Designing a nanobody against bacterial acyl carrier protein

A conserved serine, which carries the phosphopantetheine arm of bacterial acyl carrier protein, marks one end of the site on this target. Beside it lie a hydrophobic helix face and a run of acidic side chains.

Target sequence: MVLEKLKKIISEQFDIDEENITMDSSFQDDLNADSLDLVELIMAIEDEFDLEVDDDEVDKIKTVGDAVEYIQKTTDLE

Starting nanobody: EVQLVESGGGLVQAGGFLRLSCELRGSTFGGVTMAWFRQAPGKEREFVAGMYRTAEYAEFVKGRFTISRDNAKSTVYLQMSSLKPEDTAIYFCARSYVFDGIYREEFVKYWGRGTQVTVSS

Here is the predicted structure of the unmutated complex.
Amino acid sequence: MVLEKLKKIISEQFDIDEENITMDSSFQDDLNADSLDLVELIMAIEDEFDLEVDDDEVDKIKTVGDAVEYIQKTTDLE
Amino acid sequence: EVQLVESGGGLVQAGGFLRLSCELRGSTFGGVTMAWFRQAPGKEREFVAGMYRTAEYAEFVKGRFTISRDNAKSTVYLQMSSLKPEDTAIYFCARSYVFDGIYREEFVKYWGRGTQVTVSS
């Protein structure tokens, strides 16, 4: 559920097929995200999941899996 | 609805003091970075100061301004001293993200409406 929604957000932002996005995909290394891309992604996540990401946690989110785990932990979604 | 409510702007003589306040309403405050930007007539909006756990300042501040926060009041402050006519601008409170220690207006999620600061010679 969380991964599927996140893949859609990433696919739209980076213009990448959802099937090429995995839990191990690195935003910087695999998706070529720069700082602005990451800000836009965080904002999209906050809007989709109705949450506020603490600035201490932003630096810990390196891969799609990191984002999924953070969202699941914060929202108790699957 | 998230709102940033600035206050404390006004007219002051060169060498004077002002304290700007900005309250964040409708969102959590303790985990977020707050910043002040300013925009002088005919110029681009520029970073002034920002704070999460530690404070960062634009080079032109040079110890004249101090940013602080009161988490219990969900409020960030900008104490301005030794004011110069060049400091005349609209000052905007912002909830901003920061990457690699860099503040950019493109990283701002929420802007305040701004408060005018005018420094006469």

All structures and binding effects here are computed predictions, not experimental findings. Numbering is sequential along each chain and follows no antibody scheme. Each design is made from and compared with the template, the best binder so far.

1. Q: Could you tell me whether F99Q/D100L improves affinity? A: No, predicted affinity drops. In the binder's CDR3, Phe99 rests against target Ser35 and Leu38, while Asp100 has no steady partner. The variant cannot be placed with confidence, so losing the hydrophobic ring is a plausible cause, but neither change can be singled out.

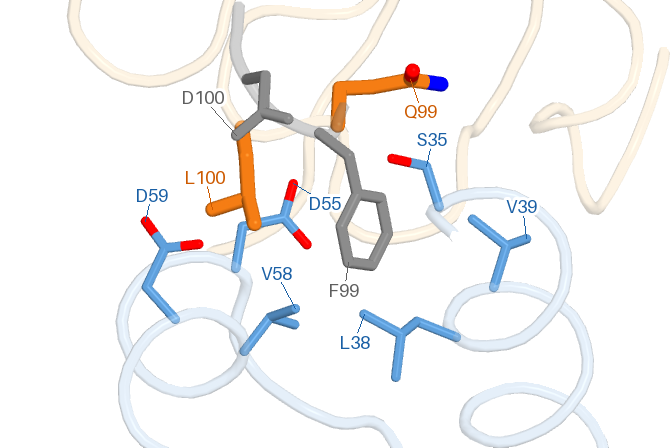
F99Q/D100L laid onto the template's pose, with old side chains gray, new ones orange and target residues, including Ser35 and Leu38, blue. Each close-up shows one of several predicted models, with close polar atoms joined by dashes; the text follows the consensus of the predictions, so the two can differ.

2. Q: What is S27Y/K109R likely to do to binding? A: It is predicted to enhance it. In CDR1, Ser27 hydrogen-bonds to target Glu52, whereas Tyr27 lies against that residue and bonds to Glu46. In CDR3, Arg109 keeps lysine's contacts with target Met43 and Glu46, and its broader charged group adds a salt bridge to Asp47. Binder Arg95 and Tyr97 also gain bonds to the target's Val53 backbone. Either change could be responsible, and both enter the template.

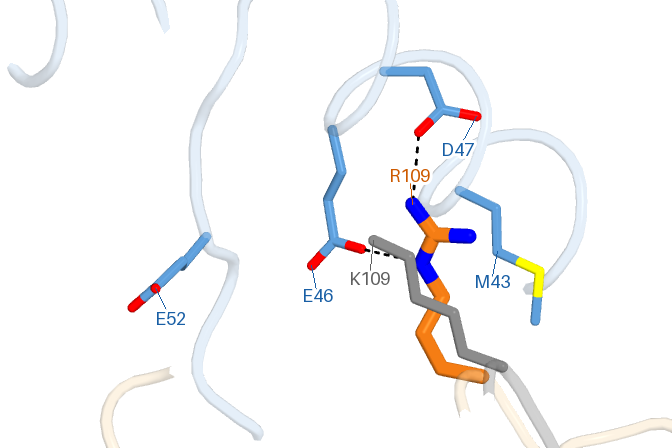
K109R beside target Met43, Glu46 and Asp47.

3. Q: Is Y27Q/F107V a gain-of-affinity pair? A: No, it greatly reduces predicted affinity. Gln27 still touches target Glu52 but loses the bond to Glu46. In CDR3, Phe107 covers target Ser35, Leu36 and Val39, while the smaller valine reaches only Val39. Both losses may contribute.

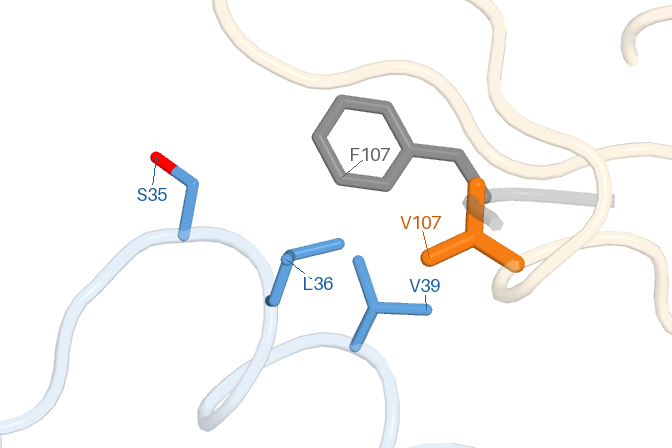
F107V beside target Ser35, Leu36 and Val39.

4. Q: Is the T28K variant a stronger binder than the template, or a weaker one? A: Neither; it is predicted to bind about equally. Thr28 in CDR1 hydrogen-bonds to target Glu52. Lysine stays bonded to that residue and adds a salt bridge to Asp54, perhaps too exposed to water to pay off. The template keeps threonine.

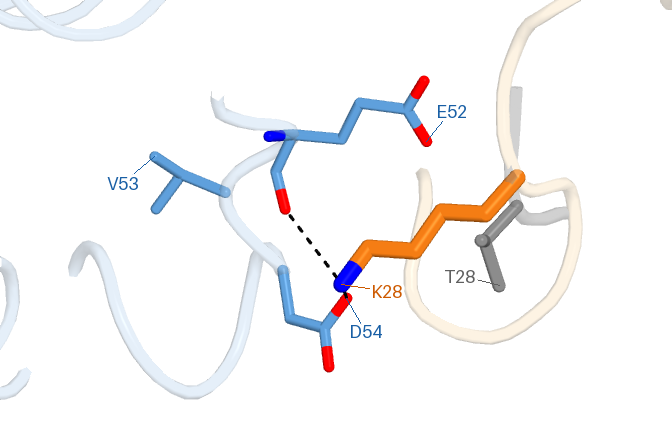
T28K beside target Glu52, Val53 and Asp54.

5. Q: Does V32I improve affinity for the target? A: Yes, computed affinity improves. Valine and isoleucine at this CDR1 position both only graze target Asp54 and Asp55, so the contacts do not explain the gain. The extra carbon may help settle the loop. Ile32 joins the template.

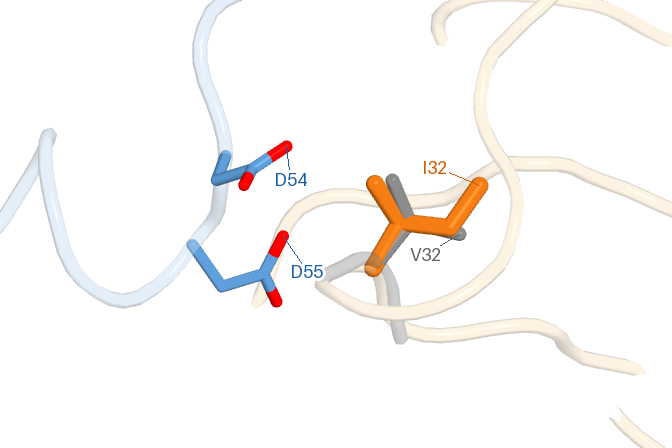
V32I beside target Asp54 and Asp55.

6. Q: How is Y27F likely to affect binding? A: It is expected to diminish it. The ring still lies against target Glu52, but without a hydroxyl it cannot hydrogen-bond to Glu46. This suggests that tyrosine's polar tip contributes to binding.

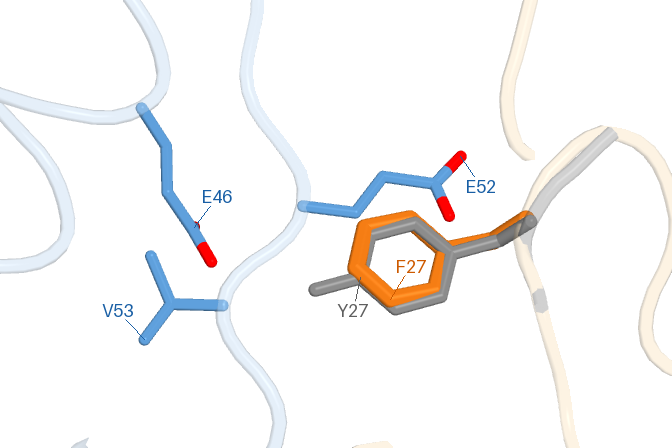
Y27F beside target Glu46 and Glu52.

7. Q: Does Y27S/T28S bring a gain of affinity? A: No, it reduces modelled affinity. Ser27 bonds to target Glu52 but falls short of Glu46. Ser28 keeps its backbone bond to Glu52 and loses the one made by threonine's side chain, so CDR1 appears less firmly held.

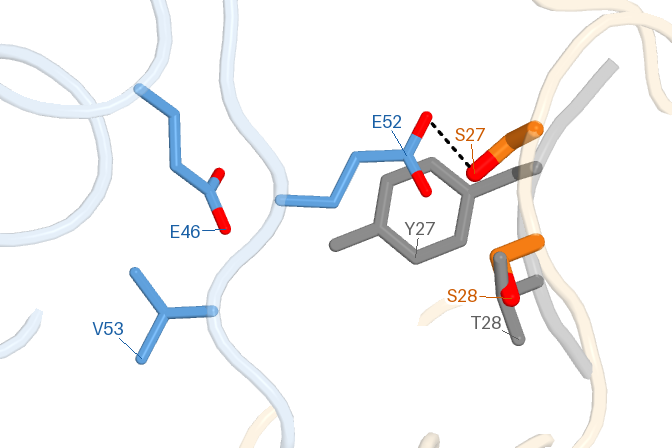
Y27S/T28S beside target Glu46, Glu52 and Val53.

8. Q: Which better describes the Y52F variant, stronger than the template or weaker? A: Neither; predicted binding is about the same. This CDR2 ring stays against target Asp55 and Asp56 while losing its hydrogen bond to Asp56. That bond seems to add little, perhaps because water can replace it. Tyr52 stays.

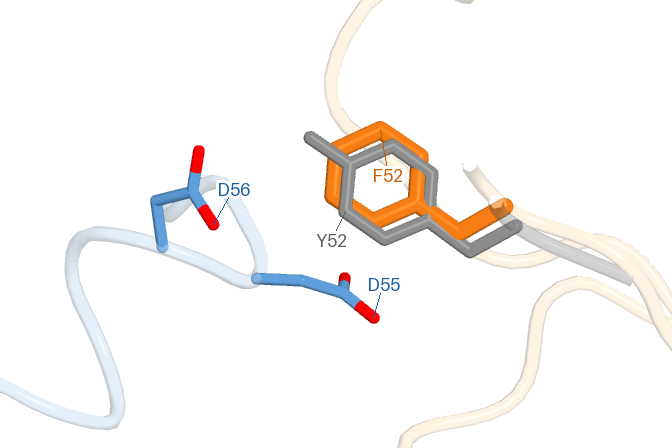
Y52F beside target Asp55 and Asp56.

9. Q: What is Y27S alone likely to do? A: It is predicted to diminish binding sharply. Serine bonds to target Glu52 but gives up the ring contact and the bond to Glu46, which supports a role for Tyr27 in design 2. The contacts do not explain why design 7, with the same serine, suffers less.

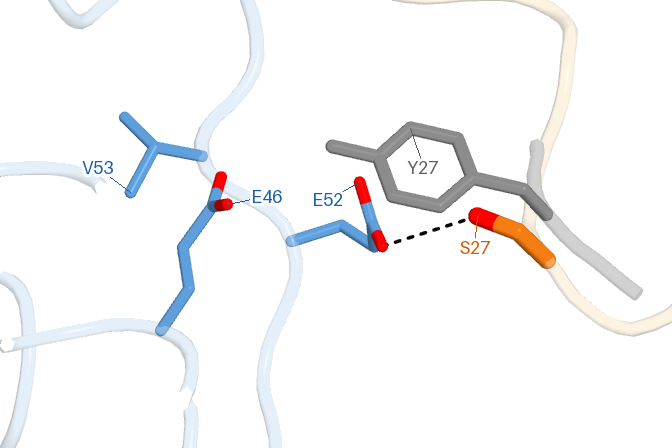
Y27S beside target Glu46 and Glu52.

10. Q: Is R53Y/Y97F a gain-of-affinity combination? A: No, predicted affinity is essentially unchanged. Replacing Arg53 in CDR2 removes a salt bridge to target Asp56. In CDR3, Phe97 loses tyrosine's bonds to target Glu46 and the Val53 backbone, but keeps Val39, Ile42 and Val58 covered and adds Met43. Hydrophobic contact may be the ring's main job, although the changes could offset each other. Neither is carried forward.

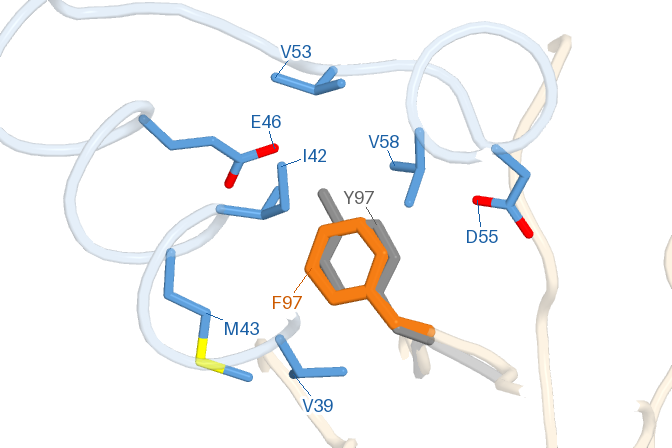
Y97F among target Val39, Ile42, Met43, Glu46 and Val58.

11. Q: Does F107W make a stronger binder or a weaker one? A: A far weaker one, by prediction. Tryptophan keeps phenylalanine's contacts with target Leu36 and Val39 but loses Ser35. The larger ring may fit this end of the helix poorly.

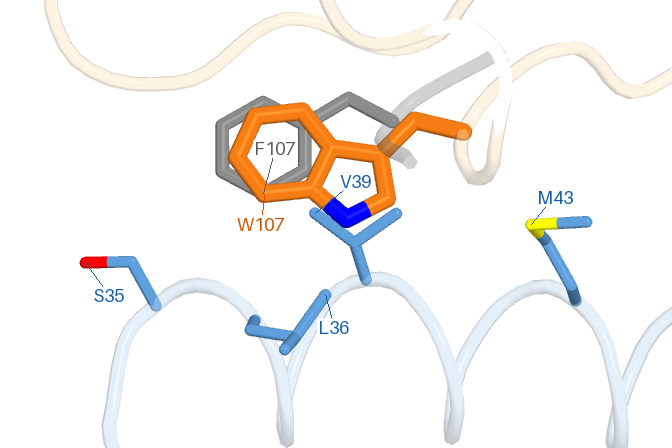
F107W beside target Ser35, Leu36 and Val39.

12. Q: Could you say whether I32W improves affinity? A: No, expected affinity drops. Isoleucine skims target Asp54 and Asp55, whereas tryptophan leans on Glu52, which binder Tyr110 now also engages. Binder Tyr27 and Thr28 lose their bonds to target Glu46 and Glu52, respectively, suggesting that the bulk displaces CDR1.

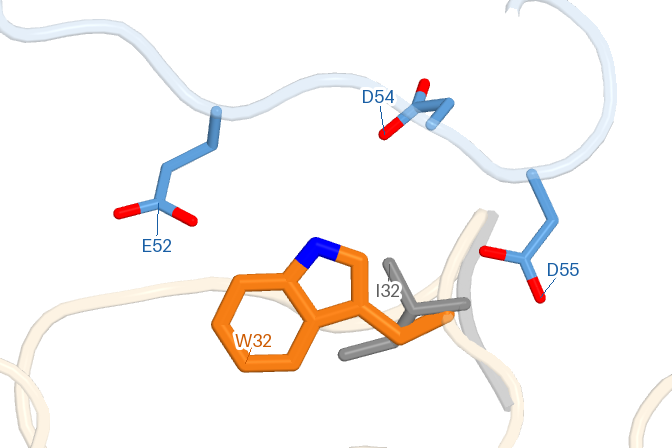
I32W beside target Glu52, Asp54 and Asp55.

13. Q: What is Y27L likely to do to binding? A: It is expected to weaken it. Leucine preserves contact with target Glu52 but has nothing to donate to Glu46. As with phenylalanine, a hydrophobic surface alone seems insufficient.

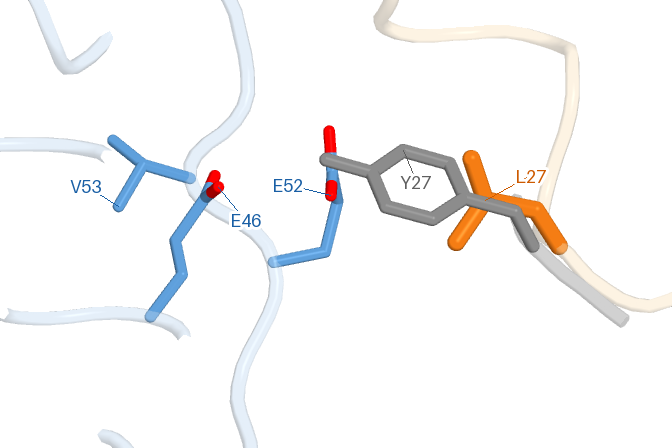
Y27L beside target Glu46 and Glu52.

14. Q: Is I32L a gain-of-affinity substitution? A: No, it cuts predicted affinity steeply. Leucine brushes target Asp54 and Asp55 just as isoleucine does, yet binder Tyr27 and Thr28 lose their side-chain bonds to target Glu46 and Glu52. Branching next to the backbone, shared by valine and isoleucine, may support the loop's shape.

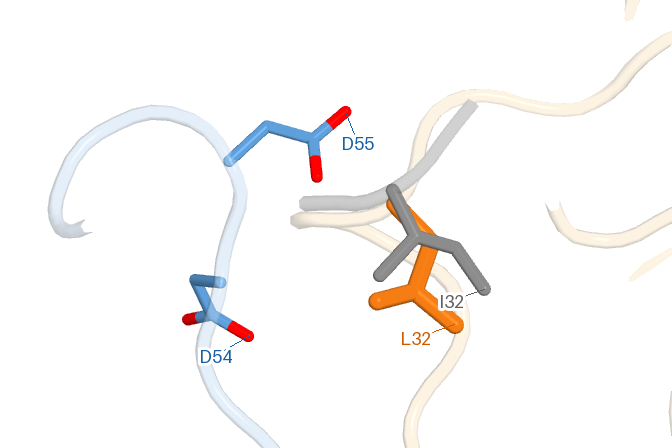
I32L beside target Asp54 and Asp55.

15. Q: Is the Y27N/G31Y variant stronger than the template, or weaker? A: Much weaker, as modelled. Asn27 bonds to target Glu52 instead of Glu46. Also in CDR1, Tyr31 keeps glycine's backbone bond to target Asp55 and adds contact with Asp54, while binder Thr28 loses its bonds to Glu52. The effects of the two changes cannot be separated.

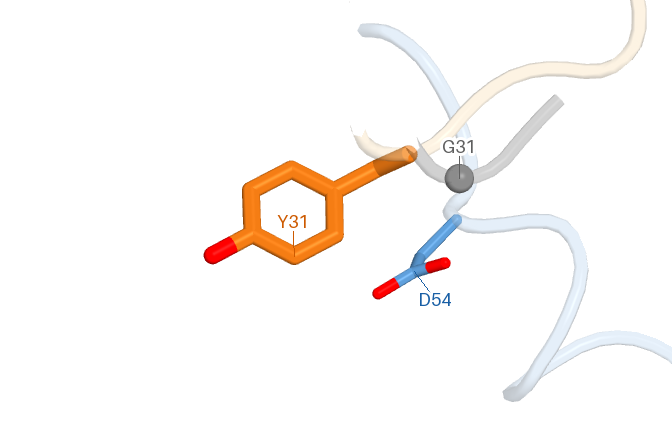
G31Y beside target Asp54.

16. Q: Does F107I improve this binder's affinity? A: No, computed affinity falls a long way. Like valine, isoleucine holds target Val39 but misses Ser35 and Leu36. Binder Phe99 also loses touch with target Leu38, Val39 and Val58, so Phe107 may help seat that ring too.

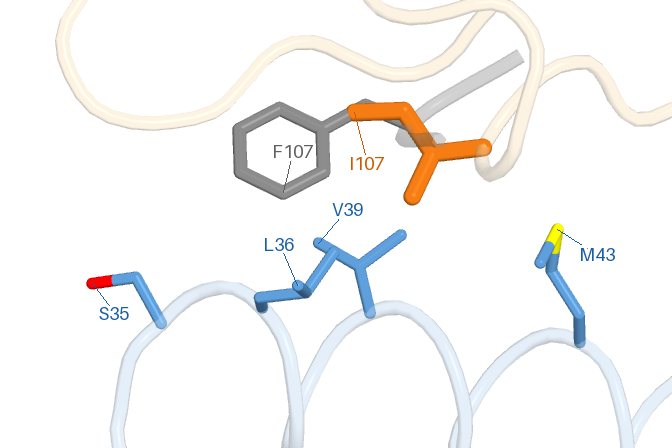
F107I beside target Ser35, Leu36 and Val39.

17. Q: What effect is Y27K likely to have? A: It is predicted to diminish binding. Lysine lies along target Glu52 without forming a salt bridge, and the bond to Glu46 disappears. Binder Arg95 and Tyr97 also release the target's Val53 backbone. Even on this acidic surface, positive charge apparently needs suitable geometry.

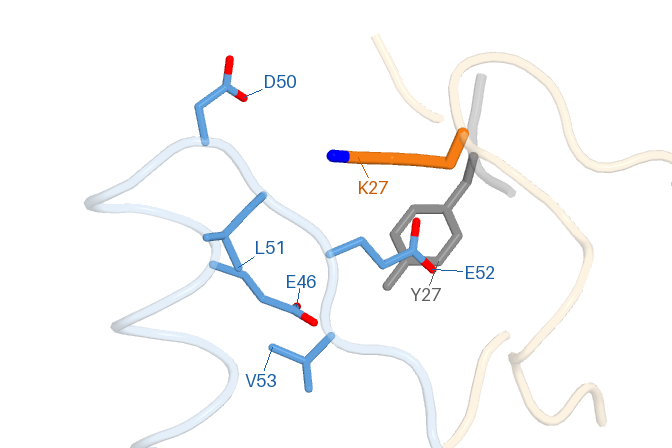
Y27K beside target Glu46, Asp50 and Glu52.

18. Q: Is Y97R a gain-of-affinity change? A: No, it severely reduces predicted affinity. Tyr97 nestles among target Val39, Ile42 and Val58, where burying a charge would probably be costly. No reliable placement emerges for the variant, so its contacts are unknown.

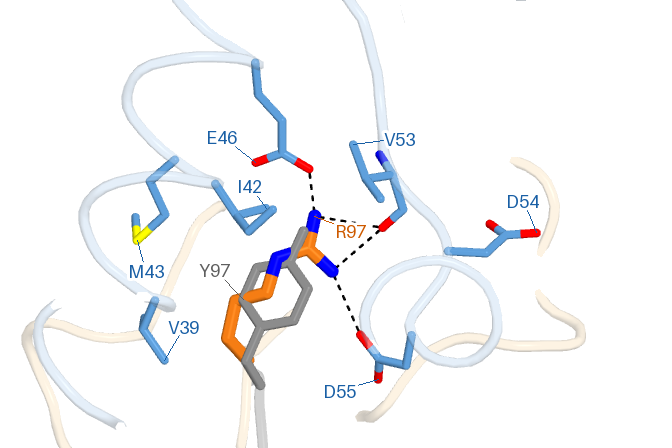
Y97R with target Val39, Ile42, Glu46 and Val58.

19. Q: Which better describes the G31N variant, a stronger binder or a weaker one? A: A stronger one, by prediction. Asparagine keeps the backbone bond to target Asp55 and rests against Asp54, which binder Ile32 now meets more closely. A modest polar side chain may fill space that glycine leaves open. Asn31 joins the template.

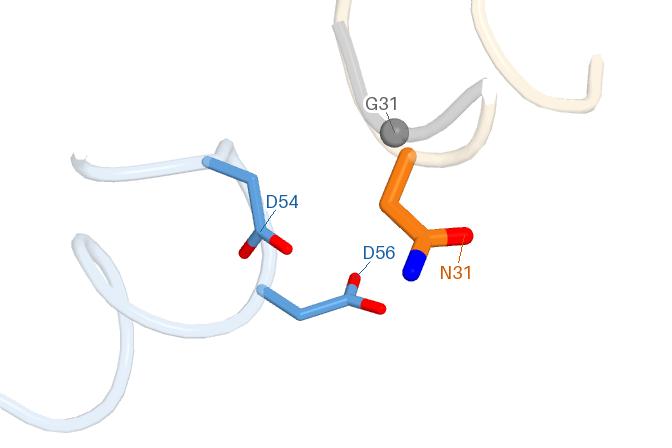
G31N beside target Asp54 and Asp56.

The best design overall carries S27Y/G31N/V32I/K109R and is predicted to bind far better than the starting nanobody.

Final sequence: EVQLVESGGGLVQAGGFLRLSCELRGYTFGNITMAWFRQAPGKEREFVAGMYRTAEYAEFVKGRFTISRDNAKSTVYLQMSSLKPEDTAIYFCARSYVFDGIYREEFVRYWGRGTQVTVSS

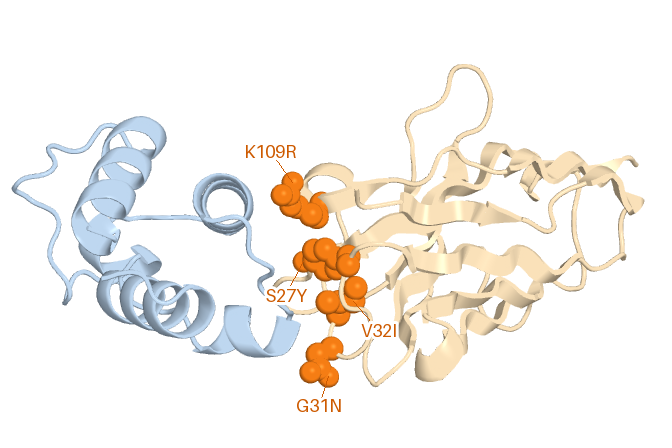
The final complex, with the target pale blue, the binder pale orange and side chains that differ from the start as orange spheres.

What does this target want from a binder? The predictions favor aromatic rings at binder positions 97, 99 and 107, covering the target's helix face from Ser35 to Ile42, along with Val58. Phenylalanine is the best fit tried at 107, while 97 appears to accept tyrosine or phenylalanine.

Along the acidic stretch, they favor binder Tyr27, whose ring meets target Glu52 while its hydroxyl reaches Glu46, and binder Asn31 and Ile32 against target Asp54. Binder Thr28 and Thr33 add hydrogen bonds, Arg95 pairs with target Asp55, and Arg109 with Glu46 and Asp47. The CDR2 bonds to target Asp56 seem less important.

The predictions argue against replacing binder Tyr27, resizing Phe107, placing leucine or tryptophan at 32, or putting arginine at 97, and less certainly against a polar residue at 99. Added lysines bring no predicted gain, so fit appears to matter more than extra positive charge.